Nanobody variants against a PqqD family chaperone

The target is a lasso peptide biosynthesis PqqD family chaperone from Bacillaceae.

Target sequence: MIIMSKTELNIDLNTTVSQTPGHIVSDMNGEKVMLSVANGKYYNLGAIGGDIWGYIQKPITIDSLVNNLLTKYEVSKLDCQEQVESFLRVLKKEGLINIE

Starting nanobody sequence: DVQLVESGGGLVQPGGSLRLSCAASGFTSSLGGMGWFRQAPGKEREFIGAIDWATGKTYYAISERGRFTISRDNSKNTLYLQMNSLRPEDTAVYYCAATKFGFDGFESEELFAYWGQGTLVTVSS

Computed backbone of the complex, before any changes:
Amino acid sequence: MIIMSKTELNIDLNTTVSQTPGHIVSDMNGEKVMLSVANGKYYNLGAIGGDIWGYIQKPITIDSLVNNLLTKYEVSKLDCQEQVESFLRVLKKEGLINIE
Amino acid sequence: DVQLVESGGGLVQPGGSLRLSCAASGFTSSLGGMGWFRQAPGKEREFIGAIDWATGKTYYAISERGRFTISRDNSKNTLYLQMNSLRPEDTAVYYCAATKFGFDGFESEELFAYWGQGTLVTVSS
């Protein structure tokens, strides 16, 4: 049985992701914080979330996004990919990204 | 294999304090996040707060008003939750959770790949 909470996305390495408009990111004491006017919410992106957000300013495949993260972080490709996919599902549910 | 084991739950009077511990084993990377969730009877599991293990930065749910403090002992791979001024509505099963890699500051349980079995905290009314 597929658990179709909201949107069950088939995210794979060829999937393209990009930011939706209407979100402002600021540095606050060395961490990146986003204000989404559309959602009326602040989001604390943290270190890795801030990196991901920066990489998706323009459309990018999941494979490229993961490869960029692997240049900065000592982690297996599989673990990185799984965490990135989980994070992108959260961003999609919040309306913060487009997935193609 | 990552294992998370919570301890320190129990019965406490309103206004009291309790400290929960979460011992992590098999998790050797300092690249992840660890945090606390709770689930009261009949309610959805809710985020309390987390720590980015690499930076030590703590993050708390907006609904959390400073009664709870998250800390860690890096040498023991142990996460703590200090709970003060406890109220009956704090009665819940408290869960420790960890990400596989990184922590982005978001409150979604979907980001946490590893979960403990939980420890019950009962605040008598």

All structures and binding effects described here come from computation, not from measurement.

Problem: In the binder's CDR3 loop, D104 rests against target F87 and forms a backbone hydrogen bond with target G46. Does D104P reduce affinity for the target?

Solution: No, predicted affinity rises greatly, and D104P is carried forward. Proline keeps the F87 contact but loses the hydrogen bond. Binder F101 gains a backbone hydrogen bond to target Q83, while binder Y59 leaves target N44. Proline may stiffen the loop, and it removes a charge from beside an aromatic ring.

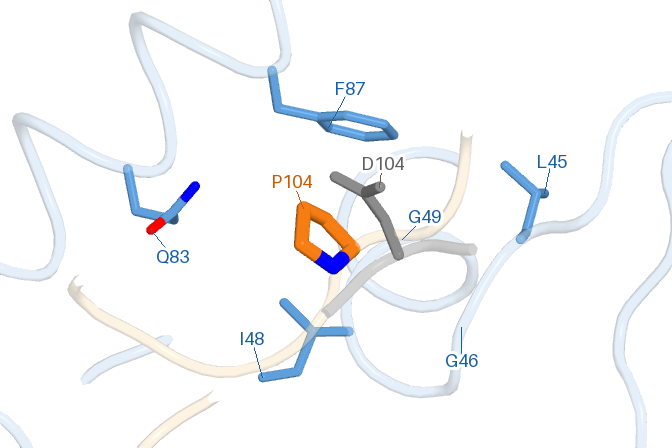
D104P, with the old side chain gray, the new one orange, and target residues including G46 and F87 blue. Each close-up shows one of several predicted models, with close polar atoms joined by dashes; the text follows the consensus of the predictions, so the two can differ.

Problem: Binder L111, in CDR3, lies against S86, F87 and V90 on a target helix and makes a backbone hydrogen bond to target Q83. How does L111N affect the thermodynamic favourability of binding?

Solution: It is predicted to fall sharply relative to the best design so far. The candidate cannot be placed reliably on the target. Polar asparagine is probably a poor partner for the hydrophobic surface that leucine covers.

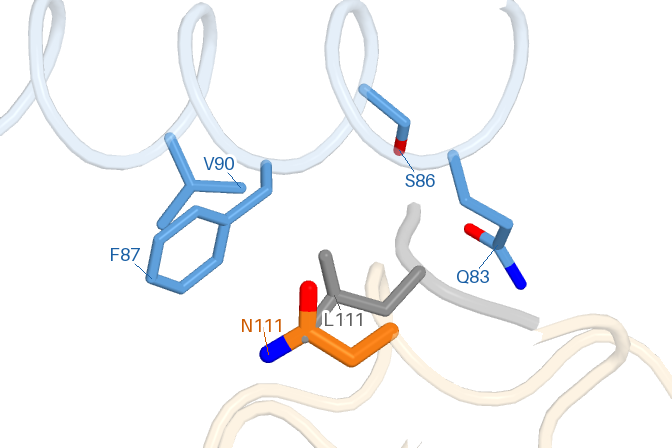
L111N beside target Q83, S86, F87 and V90.

Problem: Binder G105, in CDR3, only grazes the target strand at N44, L45 and G46. Would G105M disrupt binding?

Solution: Yes, modelled binding is severely disrupted. Methionine does contact target Y43, N44 and L45, and binder Y59 gains a hydrogen bond to target E31, but binder T99 leaves target Q83. The loop may need glycine's small size or backbone freedom more than extra packing.

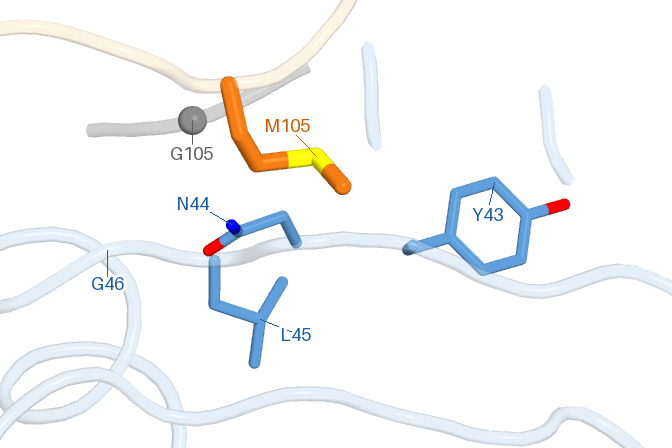
G105M alongside target Y43, N44, L45 and G46.

Problem: Binder E110, in CDR3, touches target R89 and V90 and forms a salt bridge with target K93. Would an E110Y candidate bind any differently from the best design so far?

Solution: Yes, it is expected to bind far more weakly. Tyrosine only brushes target S86 and V90, and binder T99 and K100 lose their packing against target Q83 and D79, respectively. An acid likely suits this positively charged stretch of helix better than a neutral ring.

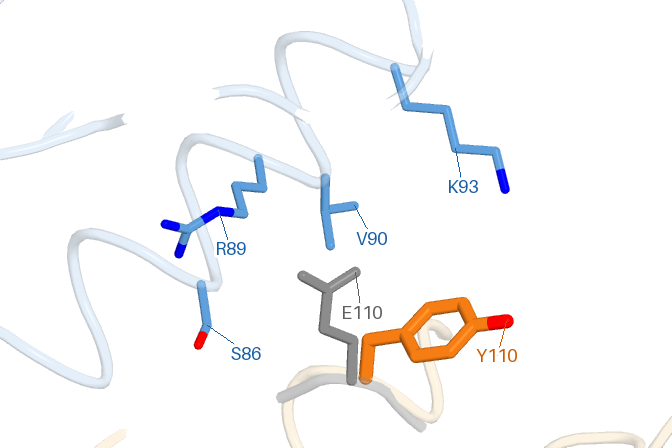
E110Y with target S86, R89, V90 and K93.

Problem: Binder T99, near the start of CDR3, sits against target Q83. Does T99Y improve complementarity at the interface?

Solution: No, predicted binding worsens. Tyrosine hardly reaches Q83, and binder K100 loses its contacts with target D79 and E82, including a salt bridge. Binder F103 gains contact with target I48 and G49, and binder Y59 hydrogen-bonds to target E31. The bulky ring may shift the loop at a net cost.

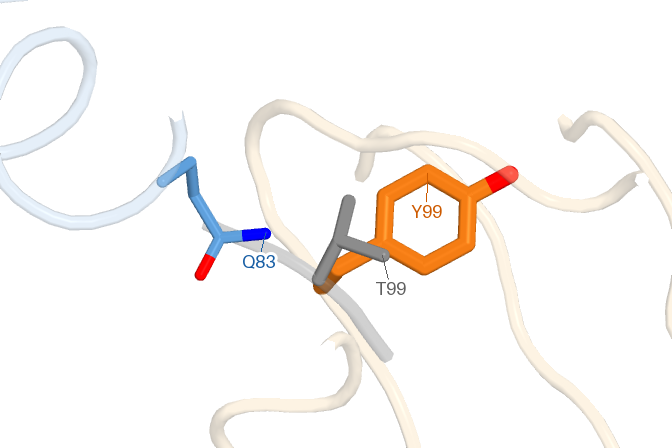
T99Y next to target Q83.

Problem: Binder F106, in CDR3, nestles among target Y43, L45, F87, V90, L91 and L96, between strand and helix. Would F106N hurt the binder's grip?

Solution: Yes, the computed grip weakens greatly. No dependable bound structure emerges. A small polar amide presumably cannot replace a phenyl ring in this hydrophobic pocket.

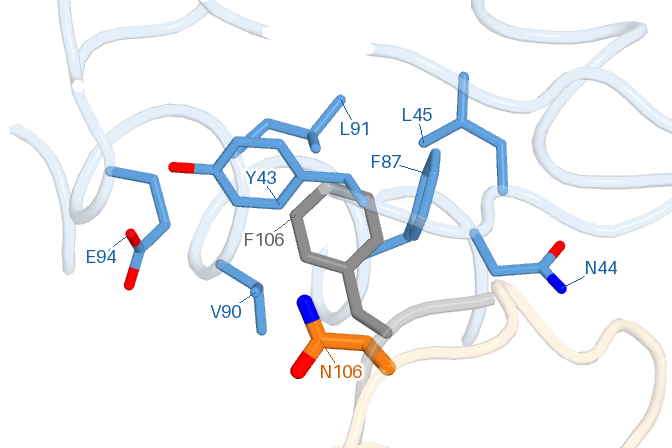
F106N among target Y43, L45, F87, V90 and L91.

Problem: Binder F101, in CDR3, contacts target I48, Y73, V75, C80 and Q83, with a backbone hydrogen bond to the last. Does F101H reduce affinity?

Solution: Yes, predicted affinity drops steeply, and the binder's placement becomes uncertain. Histidine keeps a flat ring, but its nitrogens are costly to bury without partners, which probably matters in this largely nonpolar site.

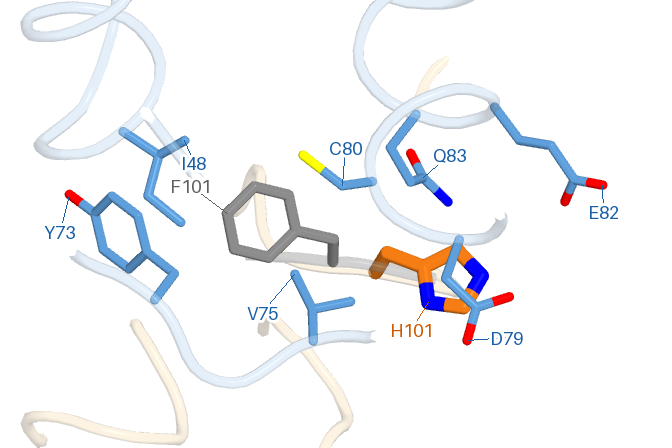
F101H with target I48, Y73, V75, C80 and Q83.

Problem: Binder L111 still covers target S86, F87 and V90. What does L111F do to the thermodynamic favourability of binding?

Solution: It goes far down in the prediction, which offers no trustworthy arrangement of the complex. Since asparagine and phenylalanine both fare badly, the position seems to need leucine's size and shape as well as its hydrophobicity.

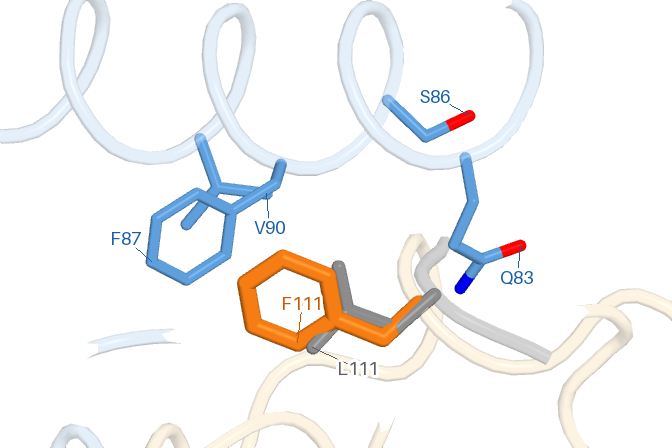
L111F beside target Q83, S86, F87 and V90.

Problem: Binder K57, in CDR2, makes only glancing contact with target G30 and E31. Would K57Y disrupt binding?

Solution: Yes, a large disruption is predicted. Tyrosine merely skims target N29 and E31. Binder K100 gains a salt bridge to target D79 but loses packing with target E82 and its backbone hydrogen bond to target Q83, which binder T99 also leaves. The faint contacts at position 57 do not explain so large an effect.

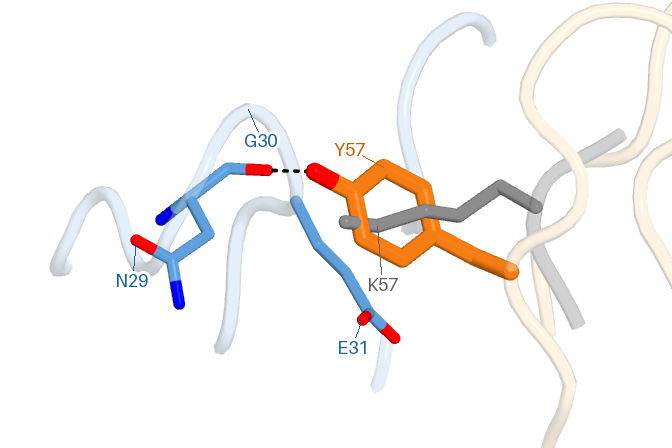
K57Y near target N29, G30 and E31.

Problem: Binder T99 leans on target Q83. Would T99H leave the nanobody binding any differently from the best design so far?

Solution: Yes, much more weakly, according to the prediction. The bound geometry is too uncertain to read, but histidine, like tyrosine, may fit poorly where compact threonine sits.

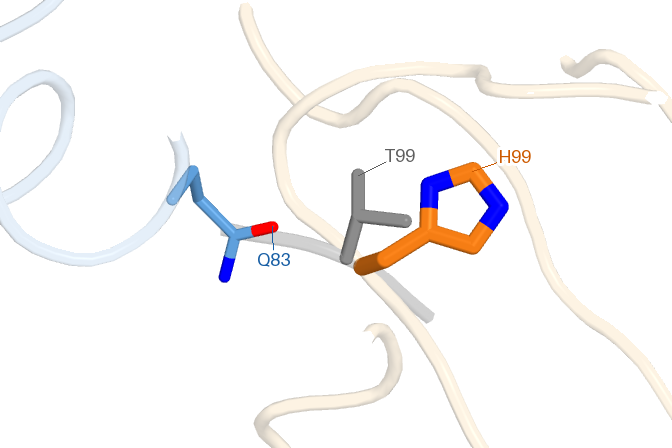
T99H next to target Q83.

Problem: Binder K100, in CDR3, touches target D79 and E82, forming a salt bridge with the latter and a backbone hydrogen bond to target Q83. Does K100R improve complementarity?

Solution: No, computed binding becomes much worse, with no reliable complex to show why. Arginine preserves the positive charge, so its longer reach or broader tip may be the difficulty.

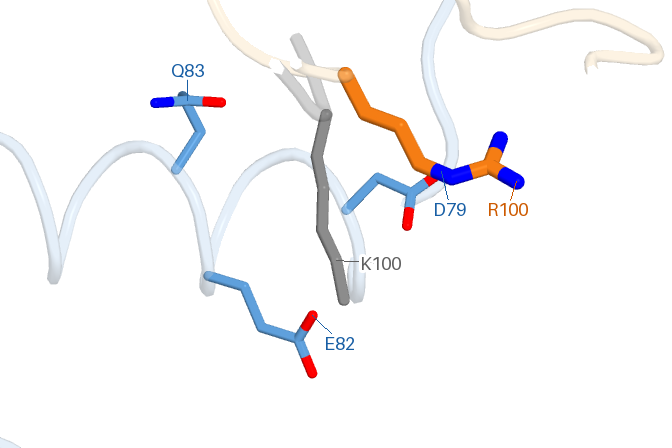
K100R laid onto the earlier design's pose, with target D79, E82 and Q83.

Problem: Binder G102, in CDR3, lies at the edge of contact with target I48. Would G102F hurt the binder's grip?

Solution: No, it is predicted to improve it, and G102F joins D104P in the best design so far. Phenylalanine also scarcely meets I48, so any benefit is probably indirect, perhaps through loop shape. Binder T99 trades packing for a hydrogen bond to target Q83, and binder Y59 gains one to target E31. Meanwhile, binder D52 approaches the like-charged E31, and binder K100 parts from target E82.

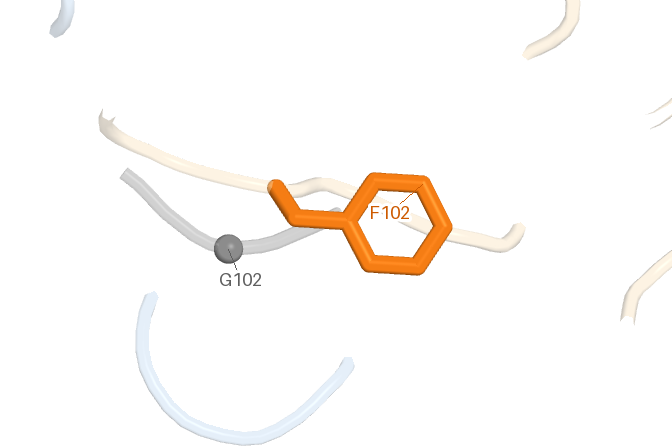
G102F, with the old binder laid onto the new pose and no target residue near enough to draw.

Problem: Binder D52, in CDR2, now sits near the negative charge of target E31, while binder F101 contacts target I48, Y73, V75, C80 and Q83. Do D52G and F101L together reduce affinity?

Solution: No, predicted affinity stays about level, and neither mutation is kept. Glycine makes no lasting target contact. Leucine retains the phenylalanine's contacts except Y73, while binder P104 loses touch with target N44 and L45. Leucine may be an adequate hydrophobic substitute, or relief of charge repulsion may offset a packing loss.

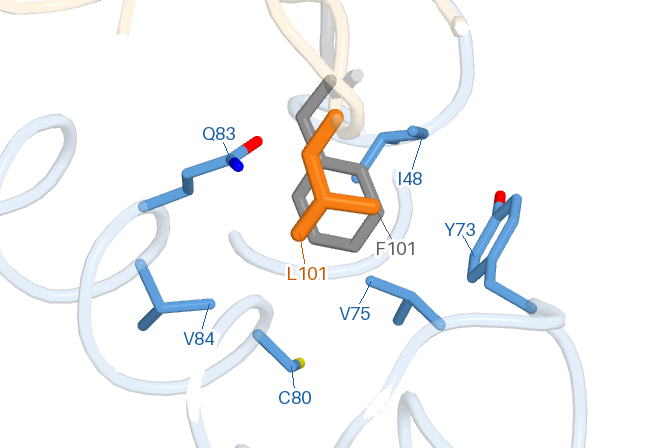
F101L among target I48, Y73, V75, C80 and Q83.

Problem: Binder T55, in CDR2, has no consistent target contact, whereas binder P104 lies along target N44, L45 and G46. How do T55D and P104G together affect the thermodynamic favourability of binding?

Solution: It is computed to fall a long way, and the candidate finds no convincing placement. Glycine may loosen a loop that proline holds in shape, but the added aspartate could also be responsible.

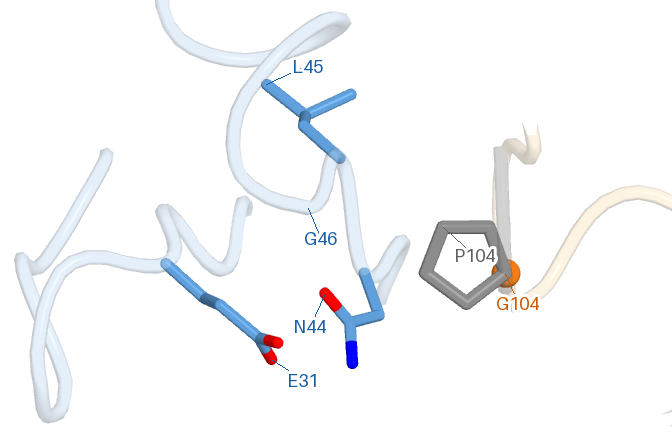
P104G with target E31, N44, L45 and G46.

Problem: Binder F103, in CDR3, presses against the target's helical residues I48, G49, I52 and F87. Would F103H disrupt binding?

Solution: Yes, predicted binding suffers badly. Histidine keeps only I48 and F87 of those partners, and binder F101 loses target Y73. As at position 101, a more polar ring appears ill suited to a greasy surface.

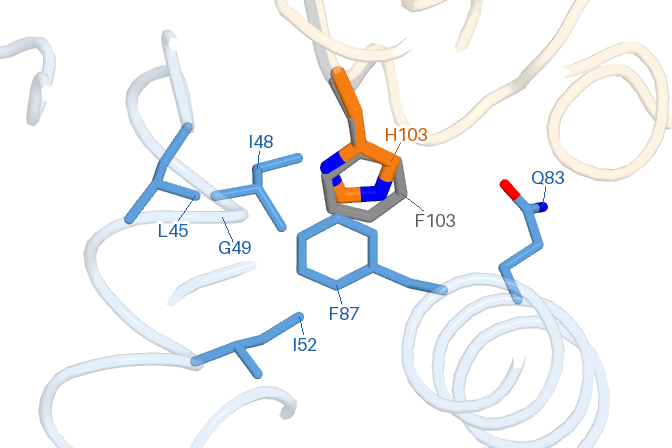
F103H beside target I48, G49, I52 and F87.

Problem: Binder K57 now forms a salt bridge with target E31, and binder S108, in CDR3, lightly touches target V90. Would a candidate with K57E and S108D bind any differently from the best design so far?

Solution: Yes, it is expected to bind more strongly, and both mutations are kept. The aspartate settles against V90 and forms a salt bridge with target K93, which binder E110 gives up. The new glutamate faces the like charge of target E31, and binder Y59 loses its hydrogen bond there. The contacts look more favourable at 108 than at 57, but neither mutation is tested alone, so the gain belongs to the pair.

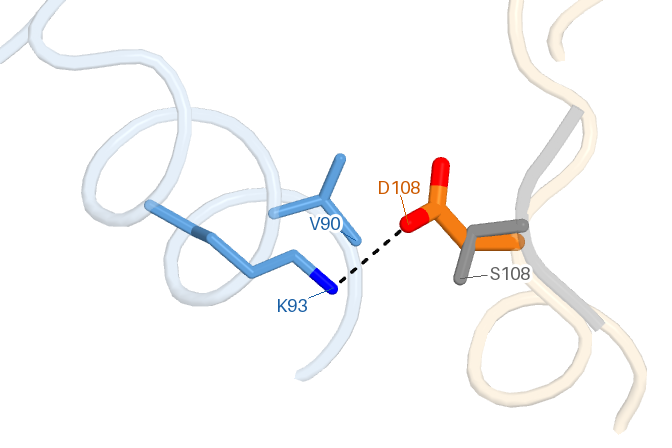
S108D with target V90 and K93.

Problem: Binder T99 now hydrogen-bonds to target Q83. Does T99D improve complementarity at the interface?

Solution: No, modelled binding worsens. Aspartate keeps the hydrogen bond and adds packing against Q83, but binder F101 loses its contact with target Y73 and its backbone hydrogen bond to target Q83. The new charge may unsettle the neighbouring part of the loop.

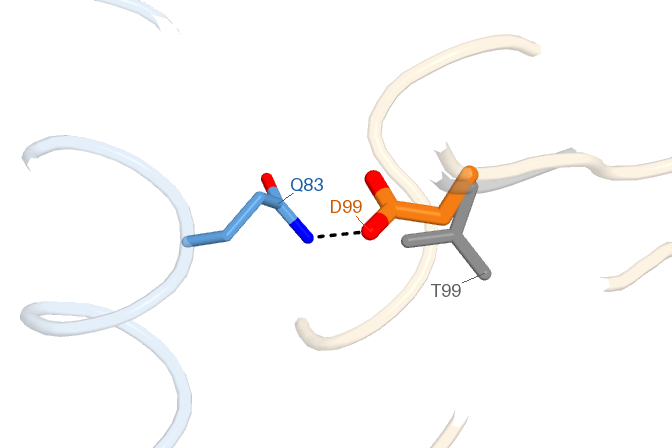
T99D next to target Q83.

The best design overall carries K57E, G102F, D104P and S108D, and is predicted to bind far better than the starting nanobody.

Final sequence: DVQLVESGGGLVQPGGSLRLSCAASGFTSSLGGMGWFRQAPGKEREFIGAIDWATGETYYAISERGRFTISRDNSKNTLYLQMNSLRPEDTAVYYCAATKFFFPGFEDEELFAYWGQGTLVTVSS

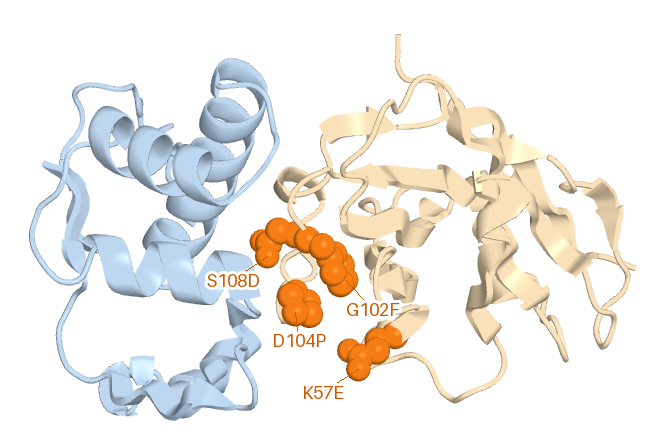
The final complex, with the target pale blue, the binder pale orange, and the side chains from K57E, G102F, D104P and S108D as orange spheres.

The predictions favour an interface carried by hydrophobic CDR3 side chains: binder F101 against target I48, Y73 and V75; binder F103 against target I48, I52 and F87; binder F106 between target L45 and L91; and binder L111 over target F87 and V90. Along the target strand from N44 to G46, they favour proline at binder position 104 and glycine at 105. Phenylalanine at 102 helps despite little direct contact.

Around this core, the preferred binder has threonine at 99 for target Q83, lysine at 100 for target D79 or E82, and acids at 108 and 110 for target K93 and R89, though D108 is supported only together with E57. The predictions argue against polar replacements in the binder's hydrophobic core, rings or an acid at 99, arginine at 100, methionine at 105, tyrosine at 57 or 110, and phenylalanine at 111.